# Changes to a minibinder against a SIMPL domain-containing protein

The target was a SIMPL domain-containing protein from Gammaproteobacteria.

Target sequence: MSPHLMSTASAETLDKQHPRSIHVSGTGKVSVAPDKADLTLSVEVQAKTAEAARNQAANTMAALIKAVKNEDVADKDIQTRSVSLYPNYSPDTANKIIGYQLTNQVSVCIRNISKASDIIDSAVKTGGNSTRLQGISFAIDKPESALAQAREKAYANAKIKAEQYAKLAGMSLGSPLHISEGTDMPATPMPYGEMRTMKAAMSDSASTPVQAGEQEVSVTVDVMFGIE

Starting binder sequence: SSRRRQVFAKRFLWPGDIESAVKLIKLLLRLEGFDLKLVKKEGNRYEFRGPPYGDYYPLIRIEGDGNMVDLKQDLVS

This is the structural model for those sequences.
């Protein structure tokens, strides 16, 4: 790049091409409680034939889905995920199949998070010994309000910095000329993992330090302000 | 005198009331094989005892503070 390639231009034209400005970065953070839970359940059955395993699993899954729907979970929030069928082999006779094990998984999105325990309890009771809780995670499905608040904080943070620089330079802060945004993914709590950690802590003298919640939405803005 | 050692502590945001958080925690621990027994309830503070583990028993404390839930475990001998 050669500075001599710029055409000769009037002083007014050059000022318009390179306006005097202040470029700052601002960050805003908002704590957010989760608004949904993603539940994974499995139905695990054993039978002497593959057909019997499929039928028993299908019946149990249908009852489980009905129980979940009775707790006001919408059809769109219930998805069957995988079906796995495995032969069980004789321990005494090589390559002899003595039965089948079928695992069928379902995902459930719980949008009324305060009812999560009732939904899980109903599903597990309905499926009995065939039903296992594979996992639960908590998430932020609708971060729009939190993002809006984080943007307000990020912009205010940037503007305060820009006003300080304008004052130090003996100038007045003008209008924003350019705004660029970056967002971080919302942090989510994982209470189910914490239950397993509590169980593990019972077996050892090691202490676990207190940890603050990690449920934040963060917005960073880069703002270029004109000055005069 | 009895010995009491904190072995777990976690604080998290919760959108429901403290009762719904307590119900979920009890259910999840029960599914992991631990039935909790309520020992004390004062306002938003719950204390539970778990099954004995050797010479110790777990004491689990759950307390609501606004939208925050504190979950703690001590081992008591």
């Amino acid at each position: 790049m050669s500075p001599h390639l710029m055409s000769t231009a009037s002083a007014e034209t050059l000022d318009k091409q390179h306006p005097r400005s202040i470029h700052v970065s601002g960050t805003g953070k908002v704590s957010v409680a989760p608004d949904k839970a993603d539940l994974t359940l499995s139905v695990e059955v054993q039978a002497k034939t593959a057909e019997a395993a499929r039928n028993q699993a299908a019946n149990t899954m249908a009852a489980l889905i009905k129980a979940v729907k009775n707790e006001d979970v919408a059809d769109k929030d219930i998805q069957t995920r995988s079906v796995s069928l495995y032969p069980n082999y004789s321990p005494d006779t090589a390559n002899k199949i003595i039965g089948y094990q079928l695992t069928n998984q379902v995902s459930v999105c719980i949008r009324n998070i305060s009812k999560a325990s009732d939904i899980i309890d109903s599903a597990v009771k309905t499926g009995g010994n065939s039903t296992r809780l594979q996992g639960i995670s908590f998430a932020i499905d609708k971060p729009e309000s939190a993002l809006a608040q984080a943007r307000e904080k990020a912009y205010a943070n940037a503007k305060i910095k820009a006003e300080q620089y304008a004052k130090l330079a003996g100038m007045s802060l003008g209008s924003p000329l350019h705004i660029s945004e970056g967002t971080d993914m919302p942090a989510t709590p994982m209470p189910y993992g914490e239950m397993r950690t509590m169980k593990a802590a019972m077996s050892d003298s090691a202490s676990t330090p207190v940890q603050a919640g990690e449920q934040e939405v963060s917005v960073t803005v880069d703002v270029m302000f004109g000055i005069e | 005198s009895s010995r009491r050692r904190q072995v777990f502590a976690k604080r998290f945001l919760w959108p429901g009331d403290i009762e719904s958080a307590v119900k979920l925690i009890k259910l999840l621990l029960r599914l992991e094989g631990f039935d909790l027994k309520l020992v004390k309830k004062e306002g938003n503070r719950y204390e539970f005892r778990g099954p004995p583990y050797g010479d110790y028993y777990p004491l689990i404390r759950i307390e609501g503070d606004g939208n925050m839930v504190d979950l703690k475990q001590d081992l008591v001998s």

All structures and binding effects described here are computed estimates, and only experiments could confirm them.

## K10L and L13P

In the binder's first strand, Lys10 formed a salt bridge with target Glu194, while Leu13 lay against target Ser31, Val32, Ala33 and Gln215, hydrogen-bonding to the last through its backbone. Replacing both left predicted affinity essentially unchanged, so the parent sequence stayed. Leu10 met target Pro191, and Pro13 met target Thr188 and Gln215. New packing may have offset the lost polar bonds.

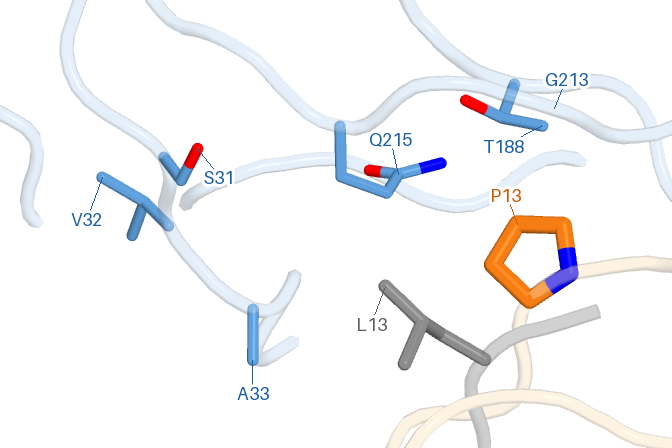
L13P near target Ala33, Thr188 and Gln215, with the old side chain gray, the new one orange and target residues blue. These views use one predicted model apiece and draw its polar contacts as dashes; the discussion ignores those that don't recur across predictions.

## Y53Q

The binder's Tyr53, in a loop, rested on target Met202. With glutamine there, predicted affinity held steady, and the change was not kept. Gln53 only grazed the methionine, suggesting that the ring had contributed little.

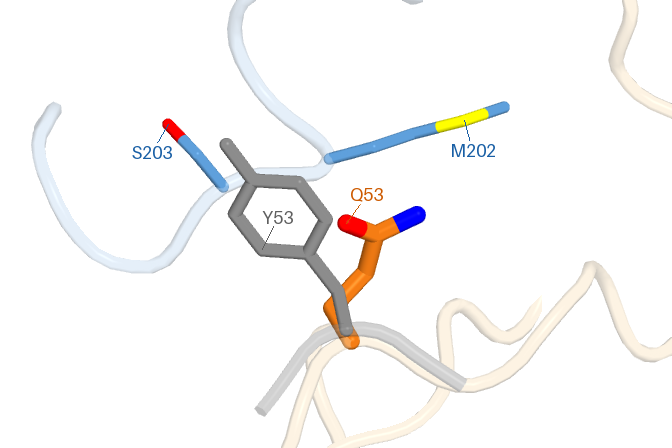
Y53Q beside target Met202 and Ser203.

## I25V and L27A

Both changes shortened side chains in the binder's helix, where Ile25 touched target Met195 and Leu27 touched target Ser117, Ile120 and Asp121. Predicted affinity decreased sharply, and the mutant was dropped. No reliable bound arrangement emerged. Losing hydrophobic bulk against two target helices was a plausible cause, though the changes could not be separated.

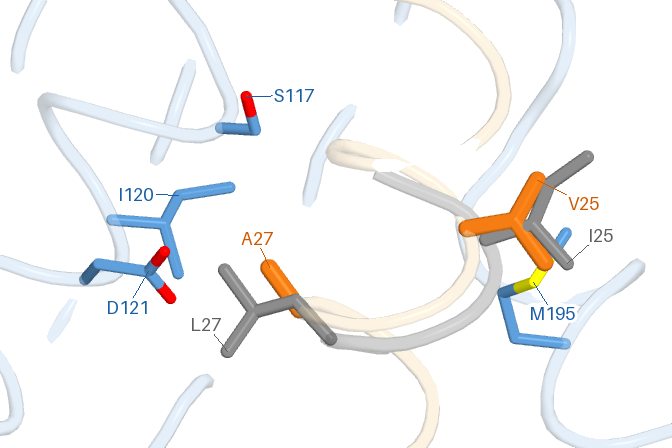
I25V and L27A with target Ser117, Ile120, Asp121 and Met195.

## L27M

This mutant altered only binder Leu27, which sat against target Ser117, Ile120 and Asp121. The result was a decrease in predicted affinity, so leucine stayed. Met27 still reached Ile120 and Asp121 but lost Ser117. Branched leucine probably filled this site better than a slender, flexible methionine.

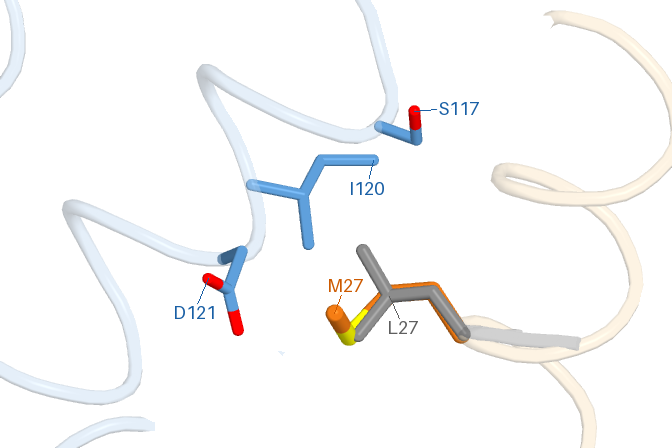
L27M against target Ser117, Ile120 and Asp121.

## N67R and Q73M

The binder's loop residue Asn67 had no consistent target contact, while Gln73, in the fifth strand, packed against target Met198 and hydrogen-bonded to its backbone. Predicted affinity barely moved, and neither change was retained. Arg67 brushed target Ser31, and Met73 spread across target Met198, Ala201 and Met202, perhaps trading the hydrogen bond for packing of similar value.

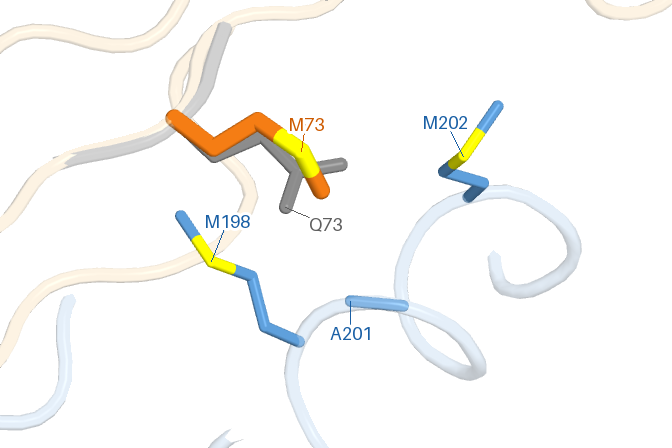
Q73M beside target Met198, Ala201 and Met202.

## L75A

Near the binder's C-terminus, Leu75 made only glancing contact with target Ala201 and Met202. Trimming it made no appreciable difference to predicted affinity, and the parent sequence stood. Ala75 had no stable contact, consistent with a dispensable position at the rim.

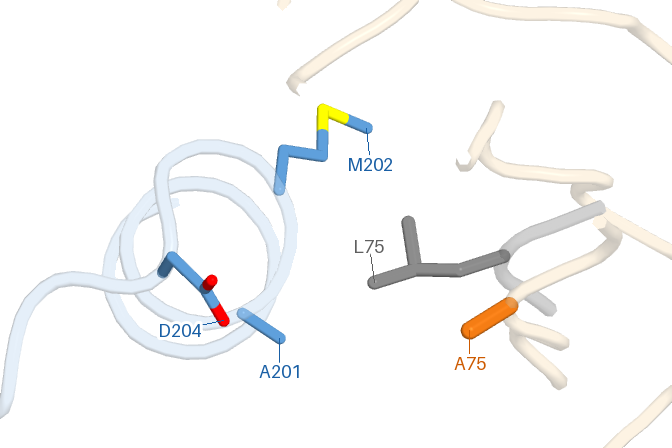
L75A near target Ala201, Met202 and Asp204.

## K10L and W14L

This mutant replaced binder Lys10, the salt-bridge partner of target Glu194, and the loop residue Trp14, which skimmed target Ala33, Ile113 and Phe138. Predicted affinity increased greatly, and this became the parent sequence.

Leu10 packed against target Pro191 and Glu194, and Leu14 against target Phe138 and Met190. Binder Phe12 also reached Pro191, while binder Arg11 gained a backbone hydrogen bond with target Ala212. The leucines likely let this stretch settle onto a largely nonpolar surface. K10L had been neutral alongside L13P, so it could not simply take the credit.

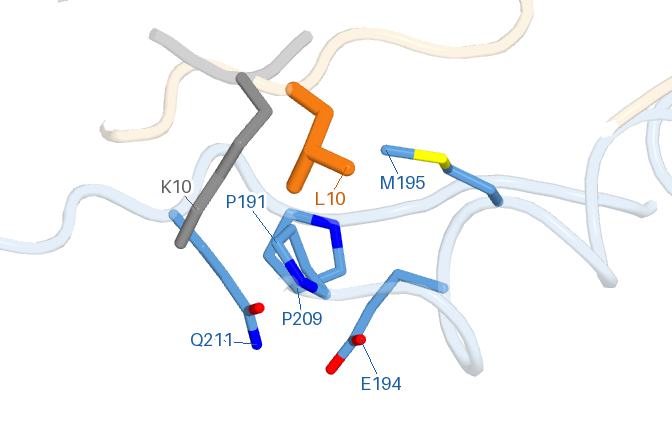
K10L among target Pro191, Glu194 and Met195.

## S1M and L10K

The binder's Ser1, which had no steady partner, became methionine, and Leu10, lying on target Pro191 and Glu194, reverted to lysine. A large decrease in predicted affinity ruled the mutant out. Met1 made no lasting contact. Lys10 touched target Glu194 and Val210 but not Pro191, and binder Arg11 lost its backbone bond to target Ala212. The reversion was the likelier cause, suggesting that nonpolar packing suited this site.

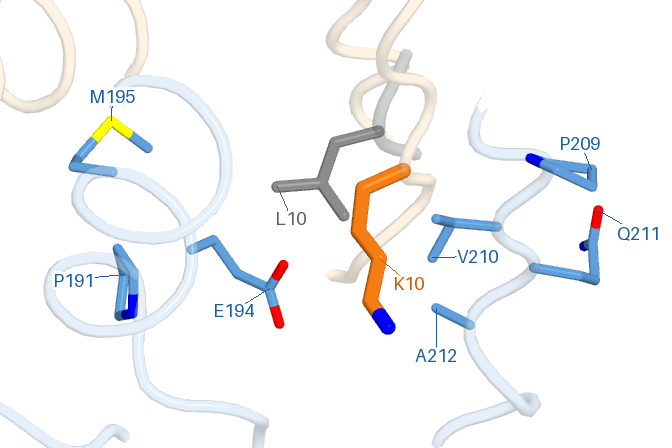
L10K near target Pro191, Glu194 and Val210.

## L29F and M68L

Leu29, in the binder's helix, contacted target Met198, and Met68, in the fifth strand, lightly touched target Ala212 and Gly213. Together the changes decreased predicted affinity substantially and were discarded. Phe29 met target Met195 instead, Leu68 made no regular contact, and binder Phe8 and Phe12 lost target Met198 and Met195, respectively. The ring may have crowded its neighbors, though M68L could also have contributed.

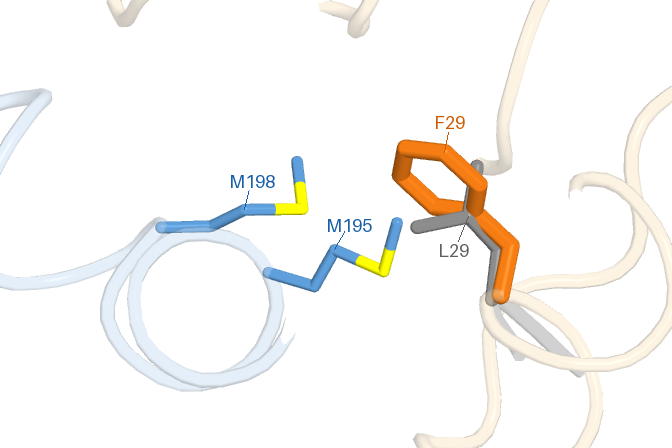
L29F beside target Met195 and Met198.

## L31N

Leu31, late in the binder's helix, lay against target Val124. Asparagine decreased predicted affinity steeply, so leucine remained. Asn31 hydrogen-bonded to target Tyr192 but left the valine, and binder Leu14 lost target Phe138 and Met190. The new bond apparently could not repay the cost of placing an amide in hydrophobic surroundings.

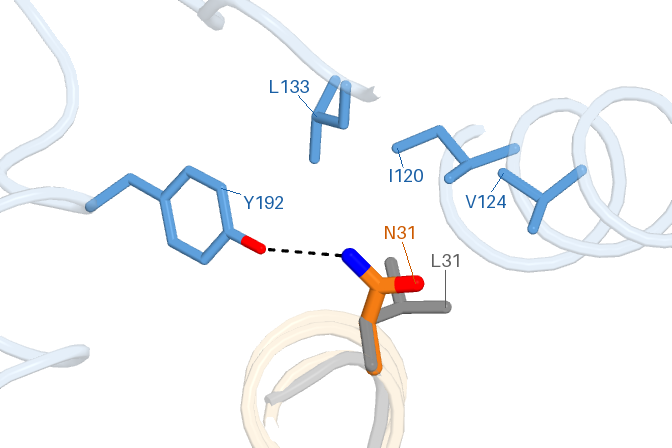
L31N among target Ile120, Val124, Leu133 and Tyr192.

## F12L

From the binder's first strand, Phe12 reached target Met190, Pro191 and Met195. Predicted affinity showed a large decrease with leucine, and the change was rejected. Leu12 held no steady contact, and binder Leu10 lost target Pro191. Hydrophobicity alone seemed insufficient: spanning these residues probably required the ring's breadth.

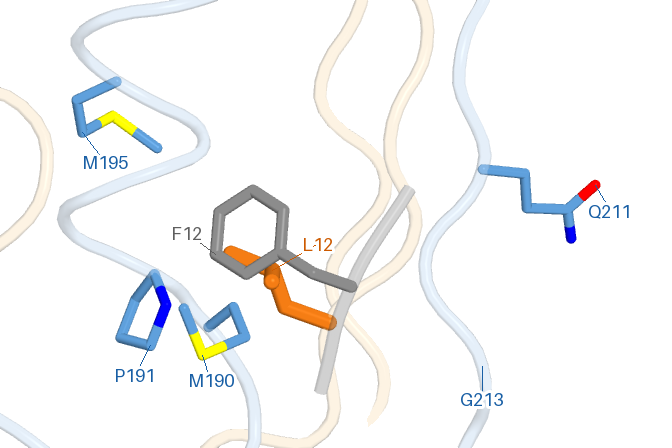
F12L near target Met190, Pro191 and Met195.

## L13P

In the current parent sequence, binder Leu13 touched target Pro34, Thr188 and Gln215. Proline increased predicted affinity and was carried forward. Pro13 kept those partners and added target Phe138 and Glu214. Binder Phe12 and Leu24 also reached Phe138, and binder Gly16 formed a backbone hydrogen bond with target Pro34, although Leu14 lost its packing.

Proline may have fixed a favorable backbone shape at the strand's end. This mutant differed from the neutral K10L/L13P mutant only by W14L, so removing the tryptophan evidently mattered in this background.

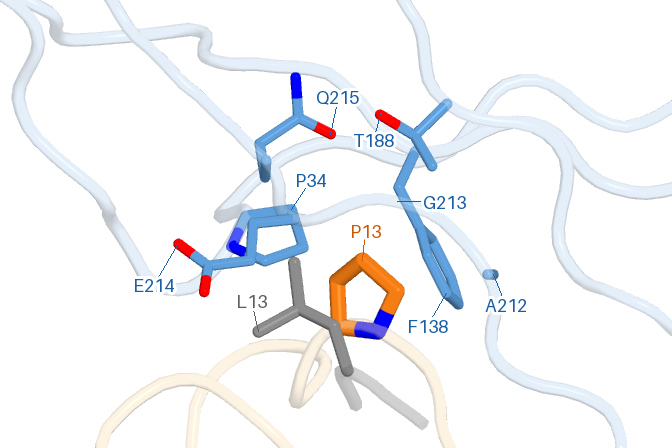
L13P among target Pro34, Phe138, Thr188, Glu214 and Gln215.

## Y53K and N67D

Binder Tyr53 lay on target Met202 and Ser203. Binder Asn67 now packed against target Val32 and Ala33 and hydrogen-bonded to the backbone of Ser31 and Ala33. Changing both decreased predicted affinity markedly, and the parent sequence stayed. Lys53 kept only Met202, while Asp67 disengaged. Aspartate lacks asparagine's side-chain hydrogen-bond donor, a possible explanation, although the lysine's share was unknown.

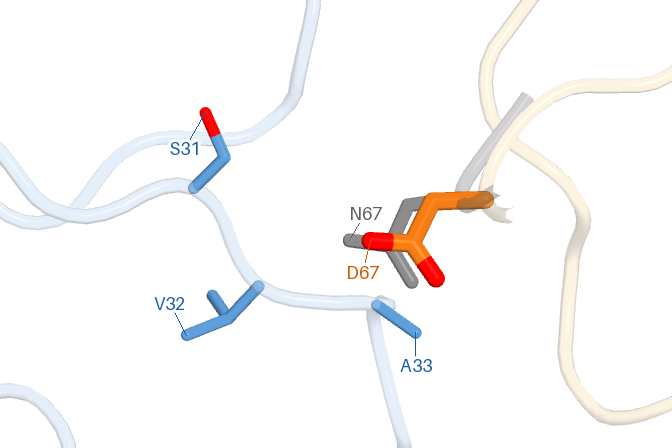
N67D beside target Ser31, Val32 and Ala33.

## E32Y and N67I

At the end of the binder's helix, Glu32 hydrogen-bonded to target Tyr192 and touched Arg196, while binder Asn67 held the target backbone at Ser31 and Ala33. This mutant was set aside after a large decrease in predicted affinity. The binder shifted, with Tyr32 engaging target Leu133 and Ile67 finding no stable partner. Both changes removed polar contacts that may have positioned the binder, and either could have been responsible.

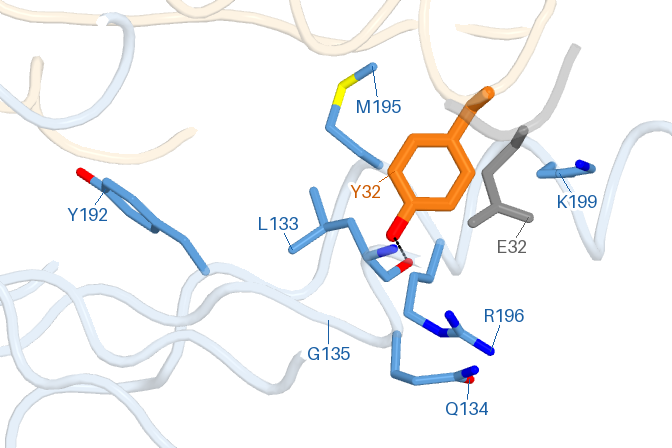
E32Y near target Leu133, Tyr192, Arg196 and Lys199.

## R11F

Binder Arg11 paired its backbone with target Val210 and Ala212 and leaned on Gln211. Phenylalanine decreased predicted affinity and was not adopted. It preserved all these contacts, so they did not explain the result. Elsewhere, binder Phe12 lost target Phe138 and binder Leu31 lost target Val124, hinting at an indirect effect.

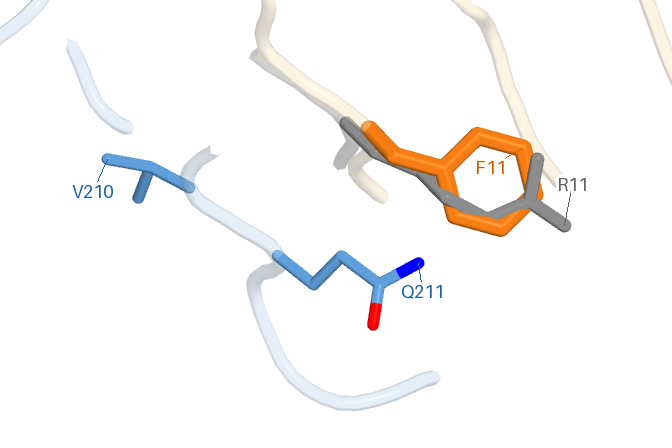
R11F alongside target Val210 and Gln211.

## V7Y and L75S

In the binder's first strand, Val7 touched target Ala201 and made a backbone hydrogen bond with Ser207, while binder Leu75 touched target Met202. Predicted affinity was about the same, leaving the parent sequence in place. Tyr7 kept a backbone bond to Ser207 but lost Ala201, which binder Phe8 picked up, and Ser75 scarcely reached Met202. Both side chains appeared peripheral.

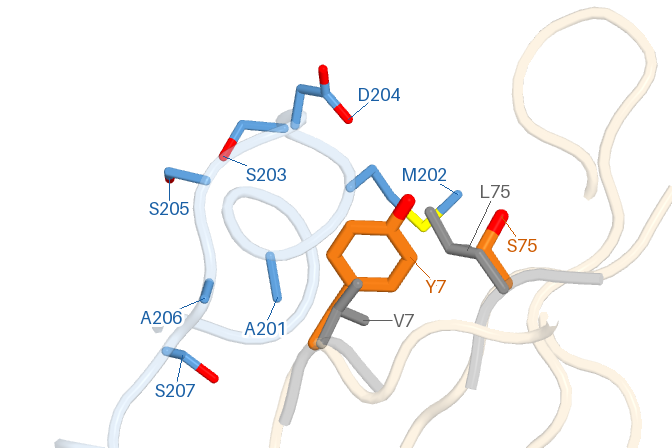
V7Y and L75S along the target segment from Ala201 to Ser207.

## The final design and what the target wants

The best design carried K10L, L13P and W14L, with a confidently modelled interface and a large increase in predicted affinity over the start.

Final binder sequence: SSRRRQVFALRFPLPGDIESAVKLIKLLLRLEGFDLKLVKKEGNRYEFRGPPYGDYYPLIRIEGDGNMVDLKQDLVS

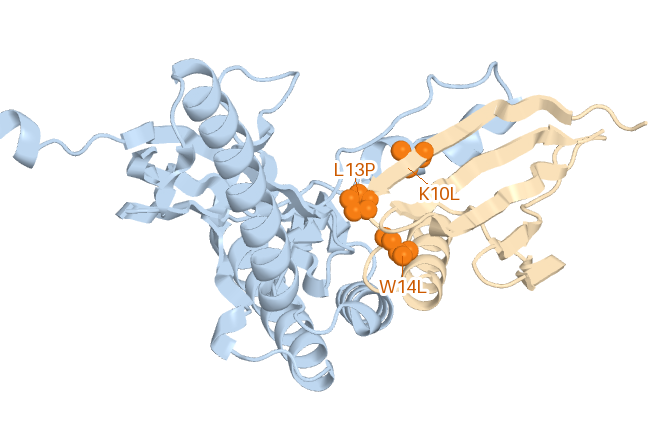
The final complex, with the target pale blue, the binder pale orange and the side chains that differ from the start as orange spheres.

The predictions favored a binder strand that paired its backbone with target Ser207, Val210 and Ala212 while presenting nonpolar side chains to target Phe138, Met190, Pro191 and Met195. On the binder, that meant leucine at 10, a phenylalanine ring at 12, proline at 13 and leucine rather than tryptophan at 14, with arginine preferred over phenylalanine at 11.

In the binder's helix, they favored Leu27 against target Ile120 and Leu31 against target Val124. Paired changes suggested, less firmly, keeping binder Ile25 and Leu29, along with Glu32 and Asn67 for their hydrogen bonds. Binder positions 7, 53, 73 and 75 tolerated some substitutions without benefit. The changes to avoid were those that shrank or reshaped the central hydrophobic side chains or made them polar, even when a new hydrogen bond appeared in exchange.